Nanobody substitutions against a bacterial NIPSNAP domain-containing protein

A helix-borne tyrosine is the landmark of this site on the target, a bacterial NIPSNAP domain-containing protein. The site also offers a glutamine, several acidic side chains, a methionine and a leucine in a loop, and an arginine on a strand. All structures and binding outcomes here come from computation, and none has been measured.

Target sequence: MIYELREYRIKPGCLQEFVRFMDEELLPFQASKGVTVVGSFTVPQDPSRYVWIRAFANERERERICQAVYGSSEWEERFGPKCDELMEAQGLQVSLLEPTPGSRLQ

Starting nanobody (VHH), numbered sequentially along the chain: EVQLVESGGGVVQPGGSLRLSCVASRIDVATSVMAWYRQTPGNQRDWLATIIGDGSTRYADSVKGRFTVSRDNAKNTVYLQMNSLRPEDTALYYCRDPYLRYWGQGTLVTVSS

The two are predicted to dock like this:
């Protein structure tokens, strides 16, 4: 499996709305396209940050699934605009991760 | 660091044409979802057109039939051909990879007599 650590900056006052949007709408949508949602998190004492991890079987599957998510009309018309409303424009960090041999996630 | 550099903006008369370019670095446009947006002052950015890895395209109703998105994989560049331009097309134009959610500086298109 390959893993993505995704770190977002959330606009002031928007964290609760963003968490609800992610939990109820966006993460289920991503899962419906084949994304494995590993977990989603807030950072205690920092309401400007949201962190989540998704996984793919391999790089080919990541490319296929990401095209189905981000190339969809639902993304262009609904989910993308909502993210732009609640997230800071310049705050996304994405890190590719590989499991260590001792990791419980393989 | 990812860079998307838009260019080709300028002043054009109504009914005219322009071709915008978006040169990408550190991402491969051939395997990415690439999209064009525009923004007028005081408004959110509006989606215009998308091209995906297999070459499929999608357009917003406001530009369908007038704008064409395409790419040149060898130059790692995405294009927006804009025809039959109208004063309401005056905006700052951006290209974006929605996966990375990065915004560049954009290129200004002014349609005026």
């Amino acid at each position: 499996m390959i893993y993505e650590l995704r770190e977002y900056r959330i606009k002031p006052g928007c964290l609760q709305e963003f968490v609800r949007f992610m939990d109820e709408e966006l993460l289920p949508f991503q899962a419906s396209k084949g994304v494995t949602v590993v977990g989603s998190f807030t950072v205690p004492q920092d309401p400007s940050r949201y962190v989540w991890i998704r996984a793919f079987a391999n790089e080919r599957e990541r490319e296929r699934i990401c095209q189905a998510v981000y190339g969809s009309s639902e993304w262009e018309e609904r989910f993308g605009p909502k993210c732009d409303e609640l997230m800071e424009a310049q705050g996304l960090q994405v890190s590719l991760l590989e499991p260590t041999p001792g990791s419980r996630l393989q | 660091e990812v860079q998307l550099v838009e260019s080709g903006g300028g002043v054009v008369q109504p009914g005219g044409s322009l071709r915008l370019s978006c040169v990408a670095s550190r991402i491969d446009v051939a395997t990415s979802v690439m999209a064009w947006y525009r923004q007028t002052p005081g408004n959110q950015r509006d989606w215009l057109a998308t091209i995906i890895g297999d070459g499929s395209t999608r357009y917003a109703d406001s530009v369908k039939g007038r704008f064409t998105v395409s790419r040149d994989n060898a130059k790692n560049t995405v294009y927006l051909q804009m025809n039959s331009l109208r004063p309401e097309d005056t905006a700052l134009y951006y290209c974006r990879d929605p996966y990375l959610r990065y915004w560049g500086q954009g290129t200004l298109v002014t349609v005026s007599s």

That tyrosine, target Y70, meets binder V33 from CDR1 and P98 and Y99 from CDR3. The backbones of binder T31 and G53 hydrogen-bond to target Q67. Binder R58 forms a salt bridge with target E76, while binder R96 and R101 pair with target D84. Each variant is made from the current lead, initially this starting design, and compared with it.

T50P replaces a CDR2 threonine that hydrogen-bonds to target E76. Predicted binding is weaker, and the substitution is dropped. The variant cannot be placed reliably on the target. Proline removes the hydroxyl, but it also lacks a backbone NH and may distort the strand leading into CDR2.

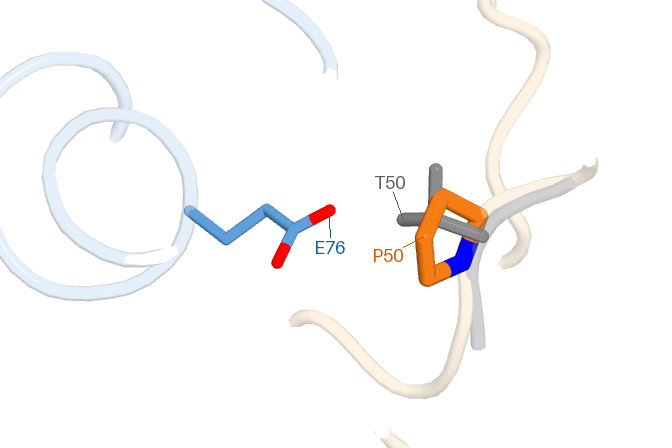
T50P overlaid on the earlier pose near target E76, with the old side chain gray, the new one orange and target residues blue. Here and below, any dashes link polar atoms that lie close in one sampled model; the text follows the consensus of the predictions, so the two can differ.

Y99P changes a CDR3 tyrosine that lies against target E4, C66 and Y70, hydrogen-bonding to E4 and, through its backbone, to R6. Predicted affinity is essentially unchanged, and the current lead stays. Proline keeps the R6 bond and Y70 packing, although binder R58 loses its packing against target S72. The tyrosine's reach to E4 appears dispensable.

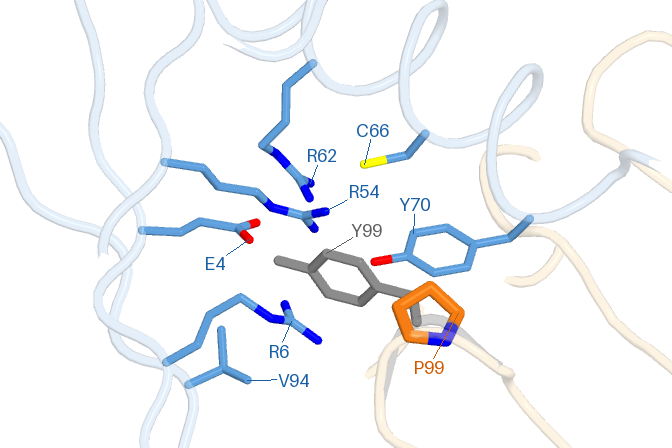
Y99P among target E4, R6, C66 and Y70.

G53A adds a methyl group to a CDR2 residue whose backbone bonds to target Q67. The substitution is expected to enhance affinity, and this variant becomes the current lead. Alanine retains the bond and now also rests against Q67. The added packing probably helps, as may a less flexible loop.

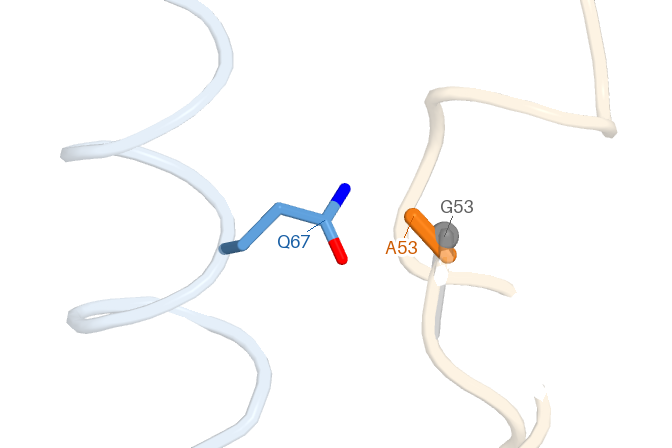
G53A beside target Q67.

T31Y+V33L+P98F+R101L alters CDR1 and CDR3 together. In the current lead, T31 bonds to target Q67, V33 covers Q67, Y70 and G71, P98 meets Y70, and R101 pairs with D84 while touching L92. Predicted affinity decreases sharply, and none of the substitutions is kept. No credible bound arrangement emerges. Crowding around Y70 and loss of a salt bridge are both plausible causes.

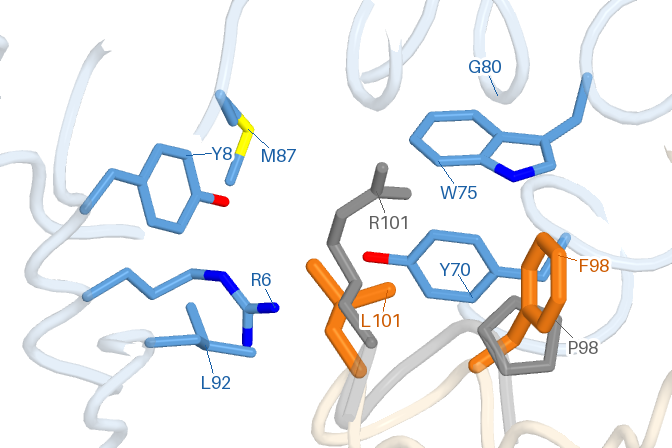
R101L and P98F with target Y70, W75, M87 and L92.

V33N puts a polar amide in place of the valine lying against target Q67, Y70 and G71. It is predicted to be severely damaging and is discarded. The binder's position becomes uncertain, but the result suggests that this stretch of helix prefers a nonpolar partner, since burying an amide without satisfying its hydrogen bonds is costly.

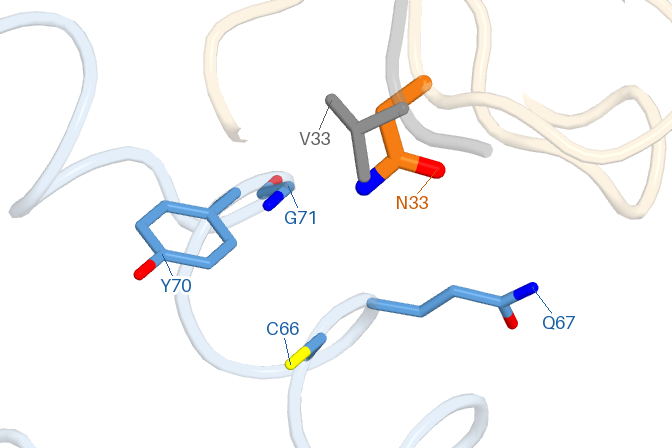
V33N facing target C66, Q67, Y70 and G71.

A53K+Y99M+L100I+R101I replaces the alanine on target Q67, the tyrosine spanning E4, R6, C66 and Y70, a leucine grazing L92, and an arginine paired with D84. Predicted binding is much weaker, so the current lead stands. There is no dependable complex to inspect. A salt bridge is again removed, and lysine may be too long for position 53, but the effects cannot be separated.

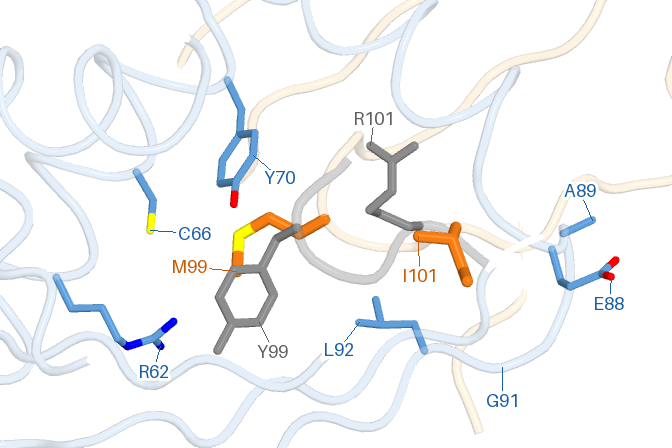
Y99M and R101I with target C66, Y70, A89 and L92.

T31V exchanges a hydroxyl for a methyl on the CDR1 residue whose backbone bonds to target Q67. The modelled interface deteriorates, and threonine is retained. The variant has no trustworthy placement. Because the two side chains are nearly the same shape, a preference for polarity here is a reasonable inference.

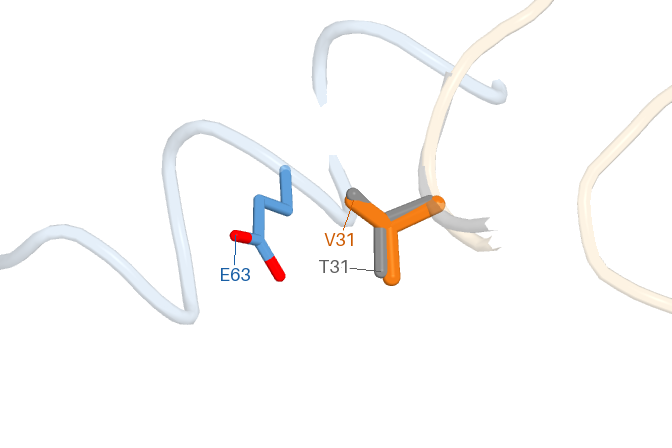
T31V overlaid on the earlier pose near target E63.

R58Y replaces the CDR2 arginine that, in the current lead, lies against target S73 and forms a salt bridge with E76. This is expected to reduce affinity greatly and is not adopted. No convincing binding geometry remains. Tyrosine cannot supply a positive charge, which probably matters beside an acidic part of the target.

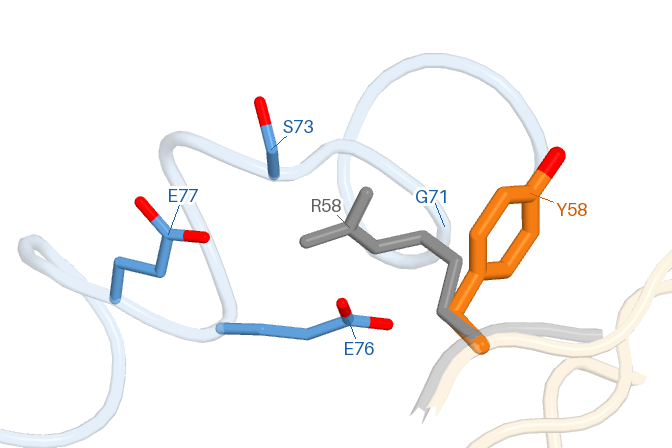
R58Y overlaid on the earlier pose near target G71, S73, E76 and E77.

T31R brings a long, charged side chain to the position that holds target Q67 through its backbone. It is predicted to be tolerated, with no clear gain, so T31 stays. Arginine preserves the backbone bond and adds a salt bridge to target E63. The cost of desolvating and ordering a flexible side chain may cancel the benefit of that pairing.

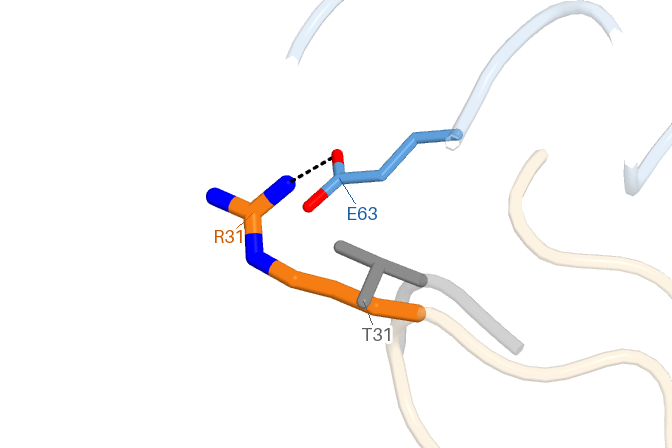
T31R beside target E63.

V33P+R96I+Y99F+Y102L changes the valine and tyrosine that meet target Y70, an arginine paired with D84, and Y102, which hydrogen-bonds to the backbone of target L92. The modelled interface deteriorates badly, and the set is rejected. New contacts cannot be assigned with confidence. Proline at the sensitive position 33 and the missing charge at 96 are likely contributors, though neither is tested alone.

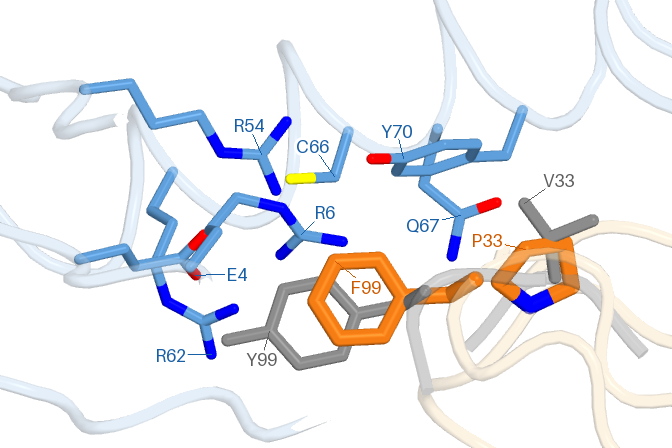
Y99F and V33P with target E4, R6, Q67 and Y70.

T31I+R58G+L100F+R101H affects the threonine bonded to target Q67, the arginines paired with E76 and D84, and the leucine that skims L92. A large decrease in predicted affinity leaves the current lead in place. The variant finds no well-defined position on the target. Removing arginines from both acidic patches could account for this, in line with R58Y, but the other substitutions may share responsibility.

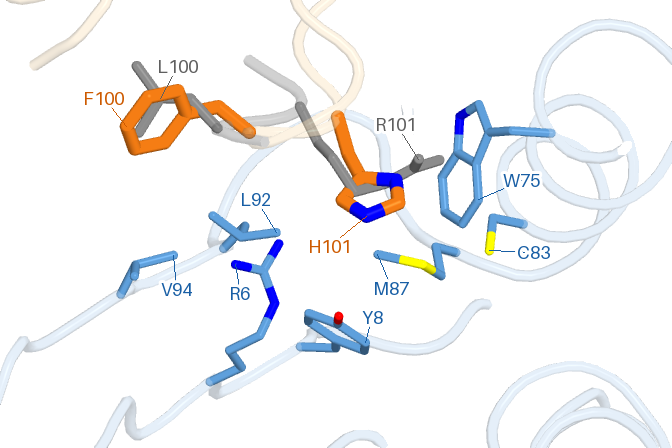
R101H and L100F with target W75, M87, L92 and V94.

V33Q+I52V+R58W+Y102F replaces the valine on target Y70, a CDR2 isoleucine brushing Q67 and G71, the arginine at E76, and the tyrosine bonded to L92. Predicted binding is far weaker, and nothing carries forward. The complex is too uncertain to interpret. Positions 33 and 58 have each responded poorly to a single substitution of similar chemistry, making them the likeliest sources.

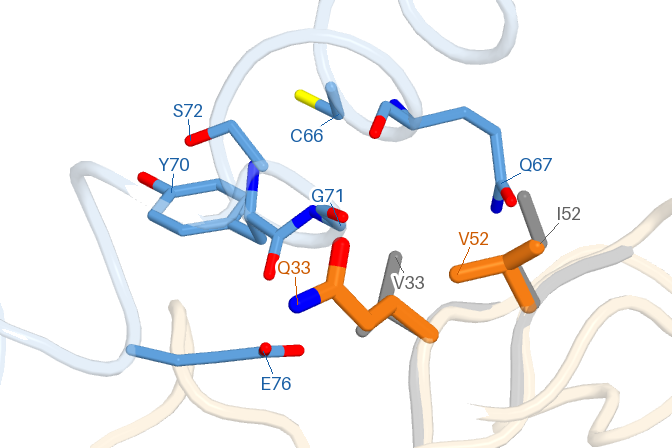
V33Q and I52V overlaid on the earlier pose near target Q67, Y70 and G71.

I52L+P98L+Y99P+Y102S changes the isoleucine brushing target Q67 and G71, the proline and tyrosine against Y70, and the tyrosine bonded to L92. Predicted affinity increases substantially, and all four substitutions enter the current lead. L52 settles against target G71, L98 and P99 both meet Y70, and P99 keeps the backbone bond to R6. S102 has no persistent partner. Elsewhere, binder R101 gains packing against target M87, while binder V33 loses its packing with G71 and binder T50 its bond to E76.

The leucines may fit the helix better while the relocated proline reshapes CDR3. Y99P alone was neutral in the starting design, and no single substitution can be credited here.

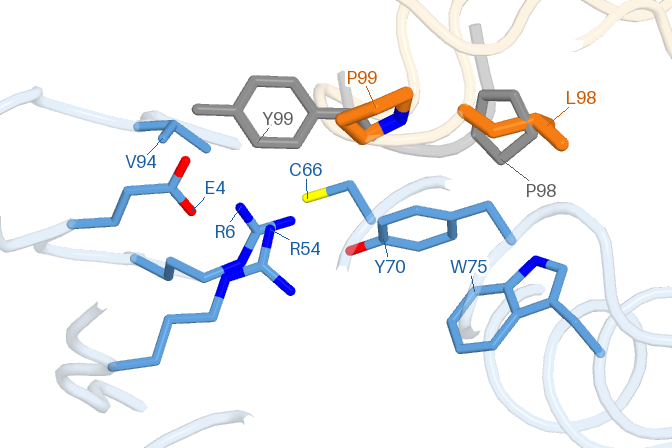
Y99P and P98L with target R6, C66, Y70 and W75.

P99W places a large aromatic ring where proline touches target Y70 and bonds to R6 through its backbone. The substitution is predicted to be damaging, and proline remains. Tryptophan keeps those interactions, hydrogen-bonds to target E4 and spreads over R62, E63 and C66. These richer contacts do not explain the result, although proline's restraint on the loop may be worth more than the extra surface.

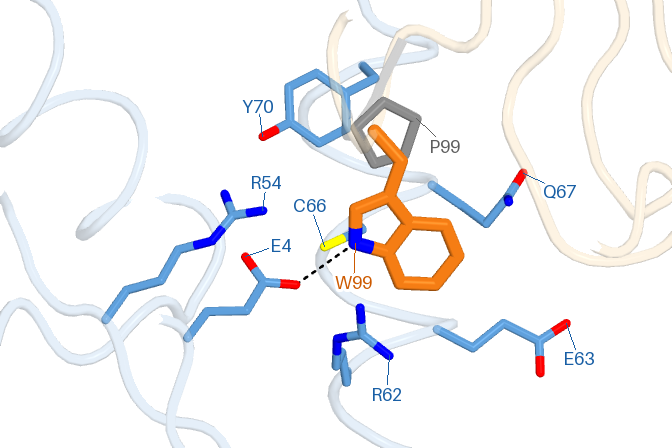
P99W among target E4, R62, E63, C66 and Y70.

L98V shortens a CDR3 side chain that rests on target Y70. Predicted binding holds about level, and the current lead keeps leucine. Valine still reaches Y70, suggesting that either aliphatic side chain covers enough of the ring.

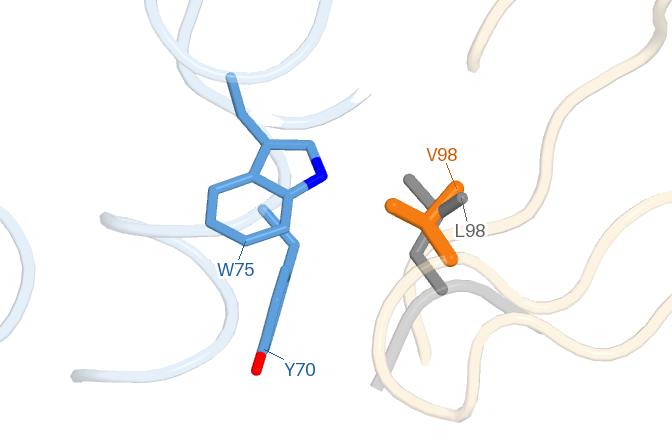
L98V beside target Y70 and W75.

T31P replaces a threonine that now lies against target E63. Predicted affinity decreases, so the substitution is set aside. Proline touches E63 as well, leaving no obvious explanation in the contacts. Lost polarity would fit the results for valine and arginine, and proline may also constrain CDR1 unfavorably.

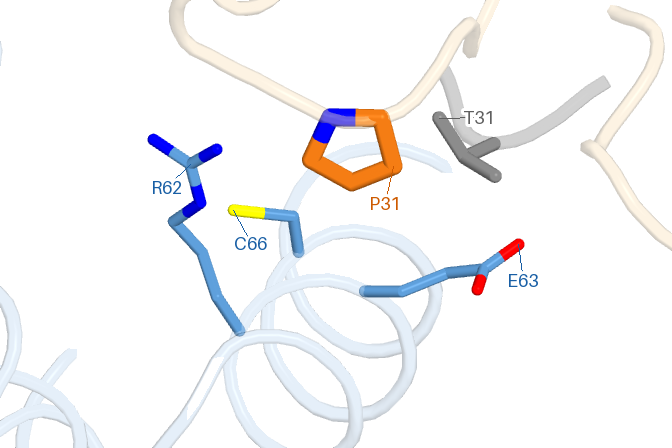
T31P near target R62, E63 and C66, with the old binder overlaid on the new pose.

L100N introduces an amide in place of a CDR3 leucine that now sits against target V94. The modelled interface improves, and the variant becomes the current lead. Asparagine makes only glancing contact with target L92 and V94, so direct packing does not account for the gain. A polar residue may better suit a partly exposed position, or asparagine may favor the turn after P99.

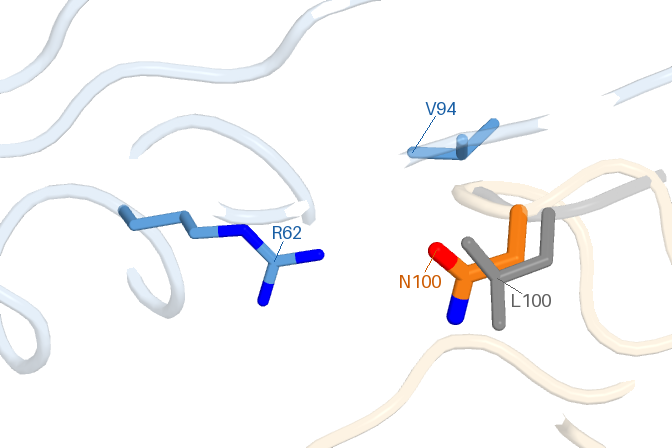
L100N with target R62 and V94.

The best design overall is I52L+G53A+P98L+Y99P+L100N+Y102S. Its predicted binding is much stronger than that of the starting nanobody, and its interface is modelled with confidence.

Final sequence: EVQLVESGGGVVQPGGSLRLSCVASRIDVATSVMAWYRQTPGNQRDWLATILADGSTRYADSVKGRFTVSRDNAKNTVYLQMNSLRPEDTALYYCRDLPNRSWGQGTLVTVSS

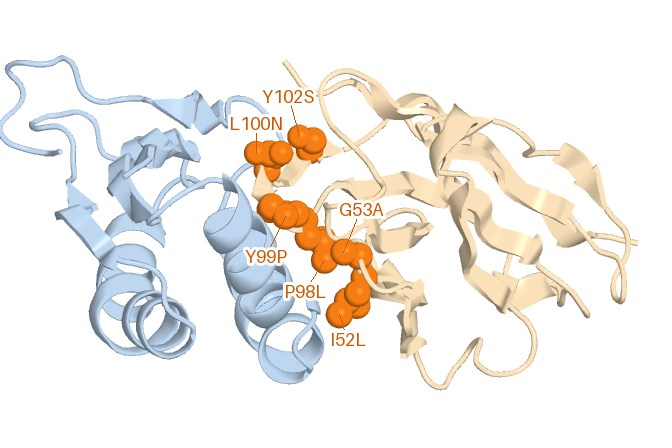
The final complex, with the target pale blue, the binder pale orange and side chains that differ from the start shown as orange spheres.

The predictions favor compact nonpolar side chains along the target helix bearing Q67, Y70 and G71. On the binder, that means valine at 33, alanine at 53, and leucine or valine at 98, with L52 and P99 supported as part of a combination. Backbone hydrogen bonds from binder 31, 32 and 53 to target Q67, and from binder 99 to target R6, complete this center. Around it, the favored designs keep arginine at 58 for target E76 and at 96 and 101 for target D84, although only R58 is tested alone. Framework W47 also rests on E76, and binder R101 lies against target M87 and L92. Polar residues suit binder positions 31 and 100.

The same predictions argue against an amide at 33, valine or proline at 31, proline at 50, tryptophan at 99, and removal of the interface arginines. Extra side-chain bonds to target E4 or E63 bring no evident gain in predicted affinity, so the priority is a close fit around Y70 with the salt bridges to E76 and D84 intact.